The starting design is a 74-residue minibinder that lays three helices against a bacterial nucleotidyltransferase domain-containing protein.

Target sequence: MIDLEEQYISQVREILARHVPACEVRMFGSRVRGTARKYSDIDLAIVGDGPLPDRTVAGLKEAFSESDIPYRVDVVDWRTISPEFRKVIEQQGFEVIGLRVSSQVEGKV

Starting binder sequence: SLSAEDRAALALFDIYLEMKNAYWGQPPEGGESPKEKRKRLEAEEKASGFSPLRLFMFLLPLLIAAVRAIEAAQ

Predicted structure:
């Protein structure tokens, strides 16, 4: 379950669909763990086929900064973070937030 | 059961999440909107070069190396 207002979930999804339509996107951190405060940031890991181009990451960061989302959005590239960082995210848990074939299945985990 | 490295990494990750909540989770000040607060903190991050993410990414391999050294000494 993602602890984030639906209007901002929708804005995050719109930005992700524009910039990384082919990537699975994983939200992790306090908004997934149930420890978020009102203004906690949003943590996203972008899962591409390989490392993301620099312009893609910069475009995402700029889009989030220019948006009406009141919270910081941190973006990491799943392929370039360390194996230890990936393992922590997997062990702590994440939710897929990008475009999905079926949201009903994911909503039950 | 988790390895010593896994337990250490998870502990550091928890500290990292608390640091993020302390930095980004601040309420708006002086009548600013939540978006204005975010932009102010983004500017401060850019000027200082400090971010919880950078610190976490810097410390994680050092912690893993320390745990390996302790295990090798046993």
């Amino acid at each position: 379950m993602i602890d984030l207002e639906e209007q901002y979930i929708s804005q995050v999804r719109e930005i992700l669909a524009r910039h990384v339509p082919a990537c699975e996107v994983r939200m992790f951190g306090s908004r997934v763990r149930g420890t978020a405060r009102k203004y906690s940031d949003i943590d996203l890991a972008i899962v591409g086929d390989g490392p993301l181009p620099d312009r893609t990451v910069a475009g995402l960061k700029e889009a989030f900064s220019e948006s009406d989302i009141p919270y910081r959005v941190d973006v990491v590239d799943w392929r370039t973070i360390s194996p230890e960082f990936r393992k922590v995210i997997e062990q702590q848990g994440f939710e897929v937030i990008g475009l999905r074939v079926s949201s009903q299945v994911e909503g039950k985990v | 059961s988790l390895s010593a490295e896994d337990r250490a990494a998870l502990a550091l990750f928890d500290i990292y999440l608390e640091m993020k909540n302390a930095y980004w989770g601040q309420p708006p000040e002086g009548g600013e909107s939540p978006k204005e607060k975010r932009k102010r903190l983004e500017a401060e991050e850019k000027a200082s070069g400090f971010s919880p993410l950078r610190l976490f990414m810097f410390l994680l391999p050092l912690l893993i190396a320390a745990v390996r050294a302790i295990e090798a000494a046993q």

All structures and binding outcomes here are computed predictions, and none comes from an experiment.

On binder helix 1, Phe13 rests against target Phe28, Val88 and Gln92, while Lys20 pairs with target Asp41 and Asp43. Helix 2 follows the target from Ser65 to Arg72, with binder Arg38 hydrogen bonding to the backbone there. Helix 3 presents hydrophobic side chains around target Phe85.

The first mutant changes binder Leu10 to Gln and Ile64 to Val. Leu10, in helix 1, leans on target Gln92, and Ile64, in helix 3, on target Glu84. The pair is predicted to bind better. Gln10 stays against Gln92 and hydrogen bonds to both it and target Gln91, while Val64 still touches Glu84. An amide plausibly suits these polar neighbours better than leucine, though either substitution could contribute. Both carry forward.

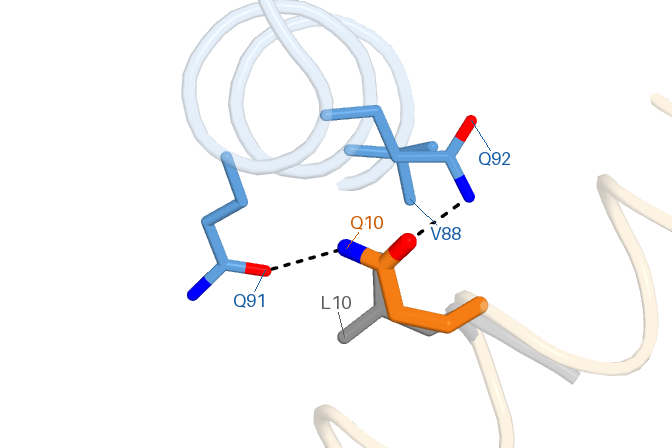
Binder Leu10 to Gln, with the old side chain in gray, the new one in orange, and target Val88, Gln91 and Gln92 in blue. Throughout, dashed lines are the polar contacts of just the one model drawn; the discussion ignores those that don't recur across predictions.

In binder helix 3, Phe56 to Lys and Leu60 to Gln replace residues that cover target Phe85, with Leu60 also reaching Glu84. This mutant is far inferior by the score and is dropped. Neither new side chain holds a lasting contact, and binder Leu53 and Met57 lose target Val76 and Phe85, respectively. Polar residues probably undo the hydrophobic packing that seats this helix.

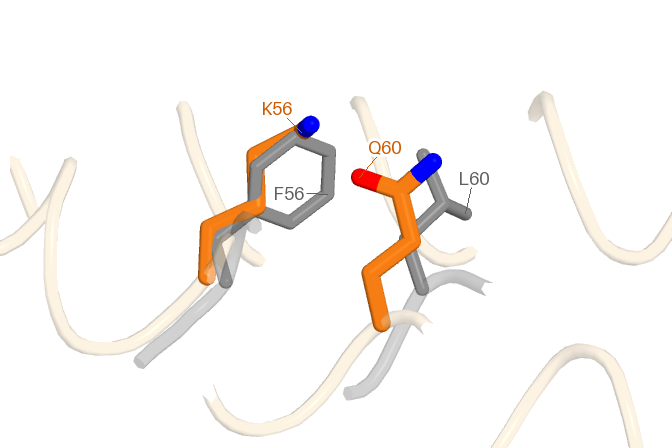
Binder Phe56 to Lys and Leu60 to Gln, with the earlier binder superimposed on the new pose.

Binder Gln10 to Leu removes the amide facing target Gln91 and Gln92, and Leu53 to Lys replaces a helix 3 contact with target Val76 and Phe85. Predicted binding is about unchanged, so neither is adopted. Lys53 leaves Phe85 but keeps Val76, forms a salt bridge with target Asp74 and hydrogen bonds to the Val75 backbone. The hydrogen bonds lost at position 10 may offset this gain.

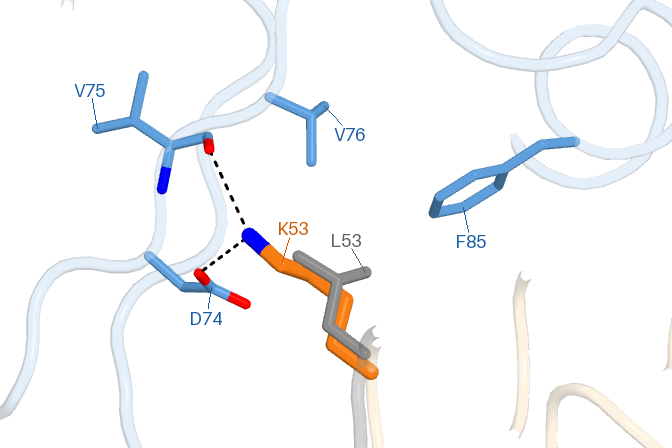
Binder Leu53 to Lys beside target Asp74, Val75, Val76 and Phe85.

Leu53 to Lys, again replacing the contact with target Val76 and Phe85, now comes with Glu29 to Arg, at a binder loop position with no stable partner. The mutant outperforms the best design so far in silico, and both substitutions are kept. Lys53 again engages target Asp74 and the Val75 backbone, despite the like charge of target Lys61 nearby. Arg29 finds no partner, so the lysine is the likelier cause, although a longer-range charge effect from Arg29 remains possible.

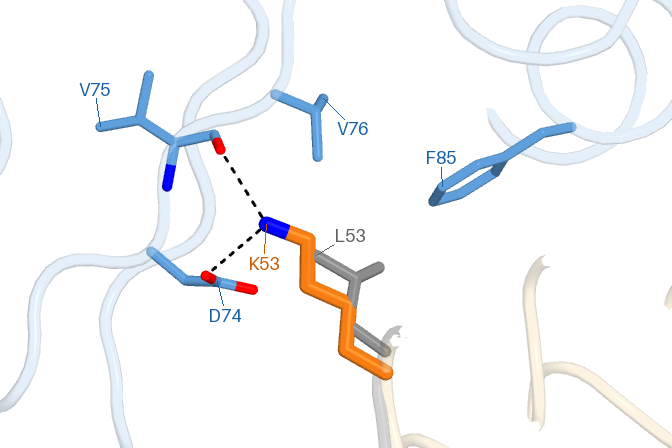
Binder Leu53 to Lys, with target Asp74, Val75, Val76 and Phe85 around it.

Phe13 to Val and Leu17 to Glu alter the middle of binder helix 1. Phe13 now sits among target Phe28, Phe85, Val88 and Gln92, and Leu17 lies over target Gly29. Together they are predicted to diminish binding and are discarded. Val13 reaches only Val88, and Glu17 lands near target Asp43. Both lost packing and charge repulsion are plausible costs.

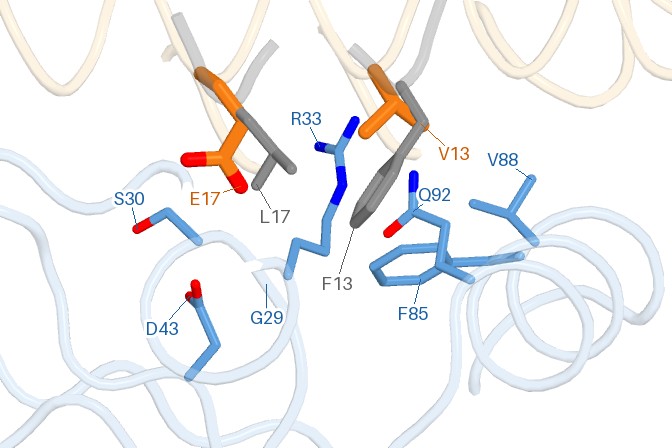
Binder Phe13 to Val and Leu17 to Glu, with target residues including Gly29, Asp43, Phe85 and Val88.

Binder Gln10, which contacts target Gln91 and Gln92, changes to Leu, alongside Trp24 to Phe in helix 1, where the indole lies against target Asp41 and Arg72. The mutant underperforms in silico and is set aside. Leu10 lacks the Gln91 hydrogen bond, and Phe24 retains only Arg72. Small losses at both sites may add up.

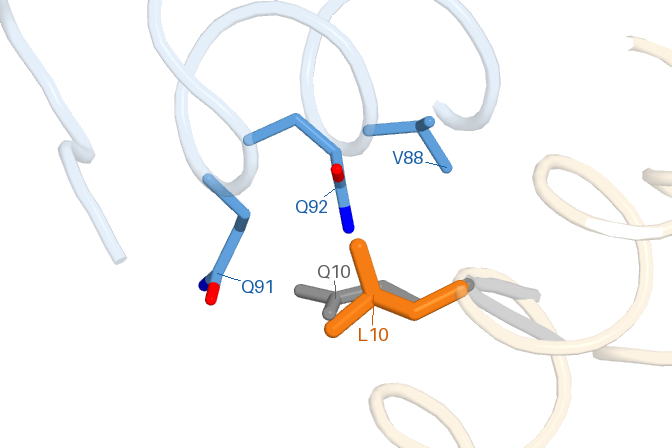
Binder Gln10 to Leu near target Val88, Gln91 and Gln92.

Also in binder helix 1, Glu18 to Tyr replaces the salt bridge partner of target Arg37, and Gly25 to Leu adds bulk where glycine skims target Tyr39 and Ser40. Binding is predicted to be worse, and neither stays. Tyr18 makes no persistent contact. Leu25 meets Arg37, but binder Asn21 loses its contact with that residue and its hydrogen bonds to target Thr35 and Ser40. The missing ion pair and a disturbed Asn21 could each be responsible.

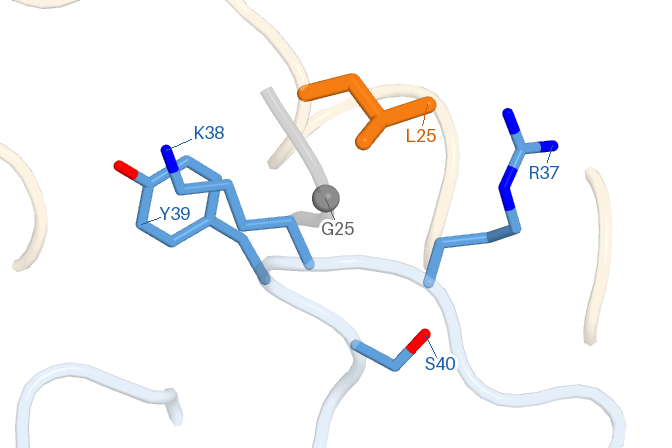
Binder Gly25 to Leu alongside target Arg37, Lys38, Tyr39 and Ser40.

In binder helix 3, Lys53 to Glu reverses the charge facing target Asp74, while Pro61 to Met replaces a residue that grazes target Ser82 and Glu84. The result is inferior by the score and is not kept. Glu53 merely brushes target Val76, and Met61 has no steady partner. The likely cost is the loss of lysine's salt bridge and backbone hydrogen bond, which a carboxylate cannot reproduce here.

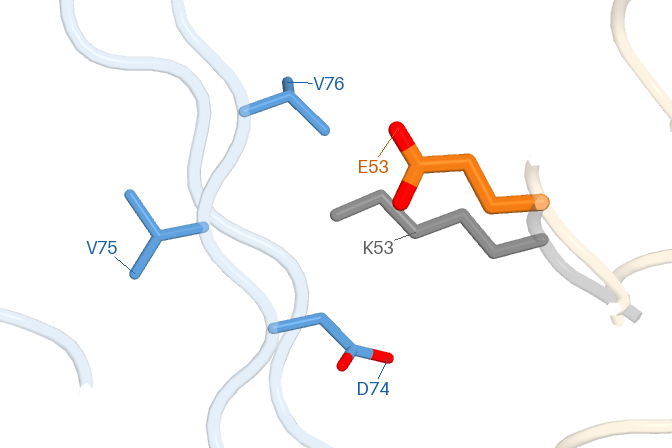
Binder Lys53 to Glu opposite target Asp74, Val75 and Val76.

The next mutant combines Phe13 to Leu with Lys20 to Glu. The binder's ring contacts target Phe28, Phe85, Val88 and Gln92, and its lysine bridges target Asp41 and Asp43. The mutant is predicted to bind worse, so both original residues stay. Leu13 loses the target's aromatic rings, and Glu20 puts negative charge beside Asp41. Poorer filling and repulsion probably contribute, in unknown shares.

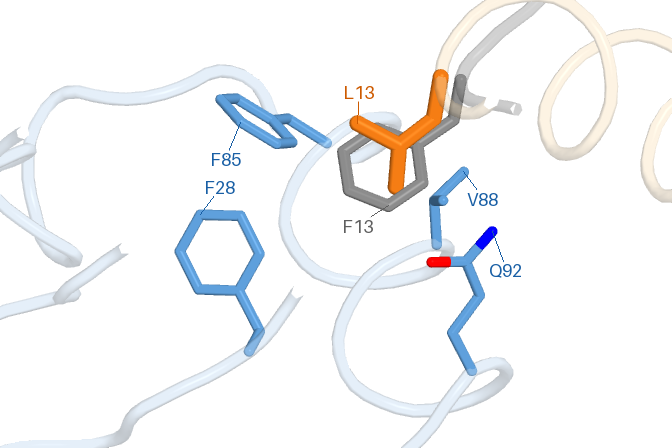
Binder Phe13 to Leu among target Phe28, Phe85, Val88 and Gln92.

Binder Gln10 to Leu, at the contact with target Gln91 and Gln92, is now paired with Met57 to Gln, where helix 3 touches target Phe85. The score hardly moves, and the best design so far stands. Leu10 gives up the Gln91 hydrogen bond, Gln57 still lies against Phe85, and binder Pro61 gains contact with target Glu84. Position 57 seems to accept a polar residue that preserves packing, and any advantage of Gln10 appears modest or compensated here.

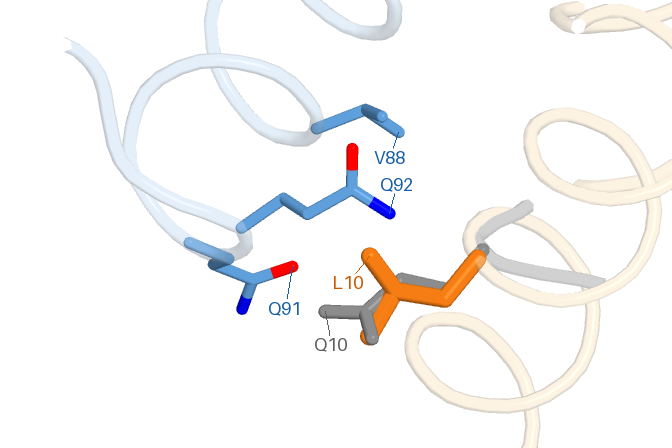
Binder Gln10 to Leu, shown with target Val88, Gln91 and Gln92.

Asn21 to Asp changes a binder helix 1 residue that hydrogen bonds to target Ser30, Ser40 and the Thr35 backbone and rests on Arg37. With it comes Lys37 to Asp in binder helix 2, where the lysine only grazes target Tyr39. In silico the pair underperforms, and it is dropped. Asp21 keeps Ser40 and Arg37 but loses Ser30 and Thr35, perhaps because it lacks the amide's hydrogen bond donor. Binder Asp37 makes no stable contact, though its charge could also matter.

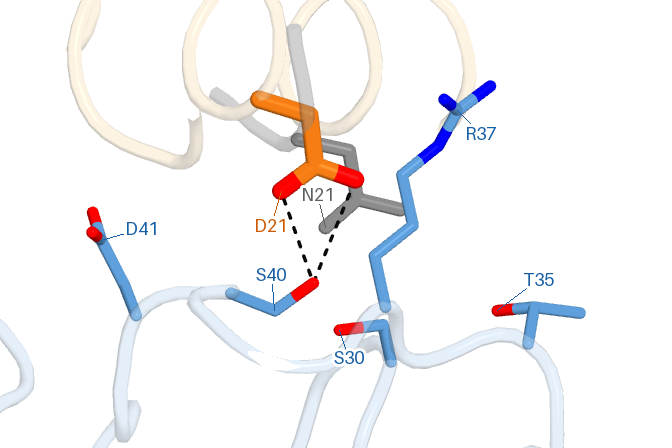
Binder Asn21 to Asp amid target Ser30, Thr35, Arg37, Ser40 and Asp41.

Binder Phe13 to Met replaces the ring lying against target Phe28, Phe85, Val88 and Gln92, and Asp14 to Asn neutralizes a partner of target Arg33 and Gln92. The mutant is about level with the best design so far by the score and does not replace it. Met13 loses Gln92 but, unlike valine or leucine, reaches both aromatic rings, which may explain the tolerance. Asn14 holds Arg33 through a hydrogen bond in place of the salt bridge.

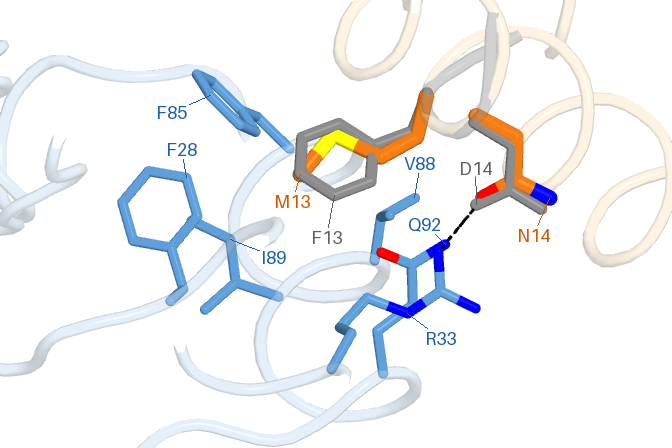
Binder Phe13 to Met and Asp14 to Asn, with target Phe28, Arg33, Phe85, Val88, Ile89 and Gln92.

Binder Trp24 to Phe, at the contact with target Asp41 and Arg72, is combined with Pro28 to Phe, where the binder loop meets target Tyr39. Predicted binding stays much the same, and neither is taken up. Phe24 keeps both partners this time, and Phe28 still touches Tyr39. A smaller ring at position 24 may suffice when those contacts survive.

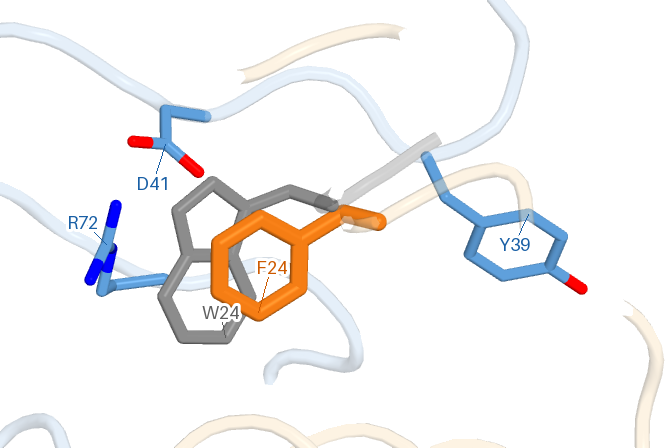
Binder Trp24 to Phe near target Tyr39, Asp41 and Arg72.

Lys20 to His replaces the binder's link to target Asp41 and Asp43, and Gln26 to Met changes a binder loop residue in marginal contact with target Tyr39. This mutant is predicted to bind far worse and is rejected. His20 hydrogen bonds to target Asp41 and Arg72 but forms no salt bridge, and the contacts of binder Asn21 rearrange. Met26 remains peripheral, so the shorter, mostly neutral histidine is the likelier cause.

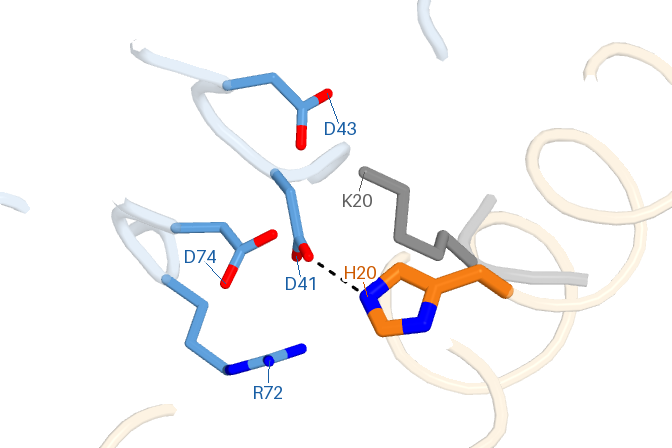
Binder Lys20 to His facing target Asp41, Asp43, Arg72 and Asp74.

Asp6 to Glu and Lys35 to Arg both conserve charge. Asp6, in binder helix 1, engages target Lys87 and Gln91, while Lys35, in helix 2, engages target Asp68 and the backbone of Glu66 and Ser67. The comparison is a near tie in silico, leaving the best design so far in place. The new side chains keep the same partners, suggesting that these sites tolerate extra length.

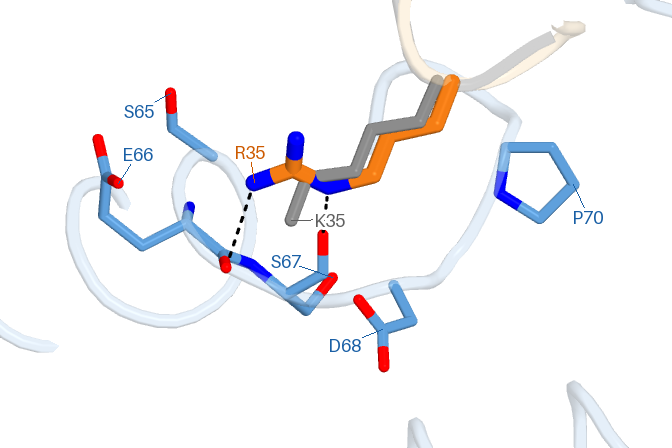
Binder Lys35 to Arg beside target Ser65, Glu66, Ser67, Asp68 and Pro70.

Binder Asp6 to Gln and Lys20 to Asn put neutral amides in place of the charges paired with target Lys87 and with target Asp41 and Asp43, respectively. The substitutions are predicted to diminish binding and are not retained. Gln6 only rests on target Gln91, and Asn20 hydrogen bonds to Asp41 without reaching Asp43. Lost salt bridges at either site, or both, probably account for the decline.

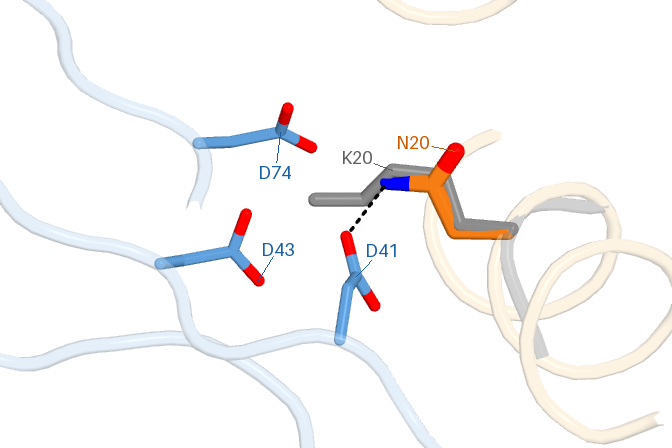
Binder Lys20 to Asn with target Asp41, Asp43 and Asp74.

The best design overall is the fourth mutant, carrying Leu10 to Gln, Glu29 to Arg, Leu53 to Lys and Ile64 to Val. It is predicted to bind far better than the starting design, and its interface is modelled with confidence.

Final binder sequence: SLSAEDRAAQALFDIYLEMKNAYWGQPPRGGESPKEKRKRLEAEEKASGFSPKRLFMFLLPLLVAAVRAIEAAQ

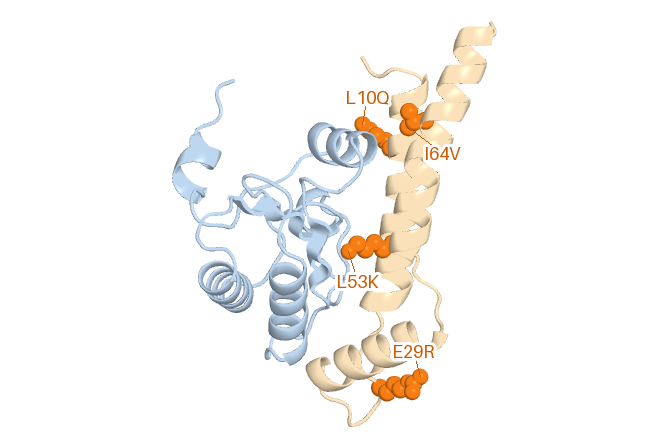
The final complex, with the target in pale blue, the binder in pale orange and the side chains that differ from the start as orange spheres.

Against this target, the predictions favor long, positively charged side chains opposite its aspartates: binder Lys20 for target Asp41 and Asp43, and binder Lys53 for target Asp74 and the adjacent backbone. They also favor hydrophobic cover for target Phe28, Phe85 and Val88, supplied by Phe or Met at binder position 13 together with Phe56 and Leu60. Around these, they lean toward Asn21 for its hydrogen bonds, Glu18 for target Arg37, an acid at position 6 for target Lys87 and, less firmly, Gln10. Position 24 can accommodate Trp or Phe, depending on its companion substitution, and position 35 takes Lys or Arg. Binder Arg38, Lys39, Glu42 and Glu45 carry much of the modelled helix 2 interface but are never varied.

The predictions disfavor acids at binder positions 17, 20, 21 and 53, loss of the charge at 20, shorter aliphatic residues at 13, polar residues at both 56 and 60, and bulky replacements at both 18 and 25. Because every mutant changes two residues, each single-position preference remains an inference.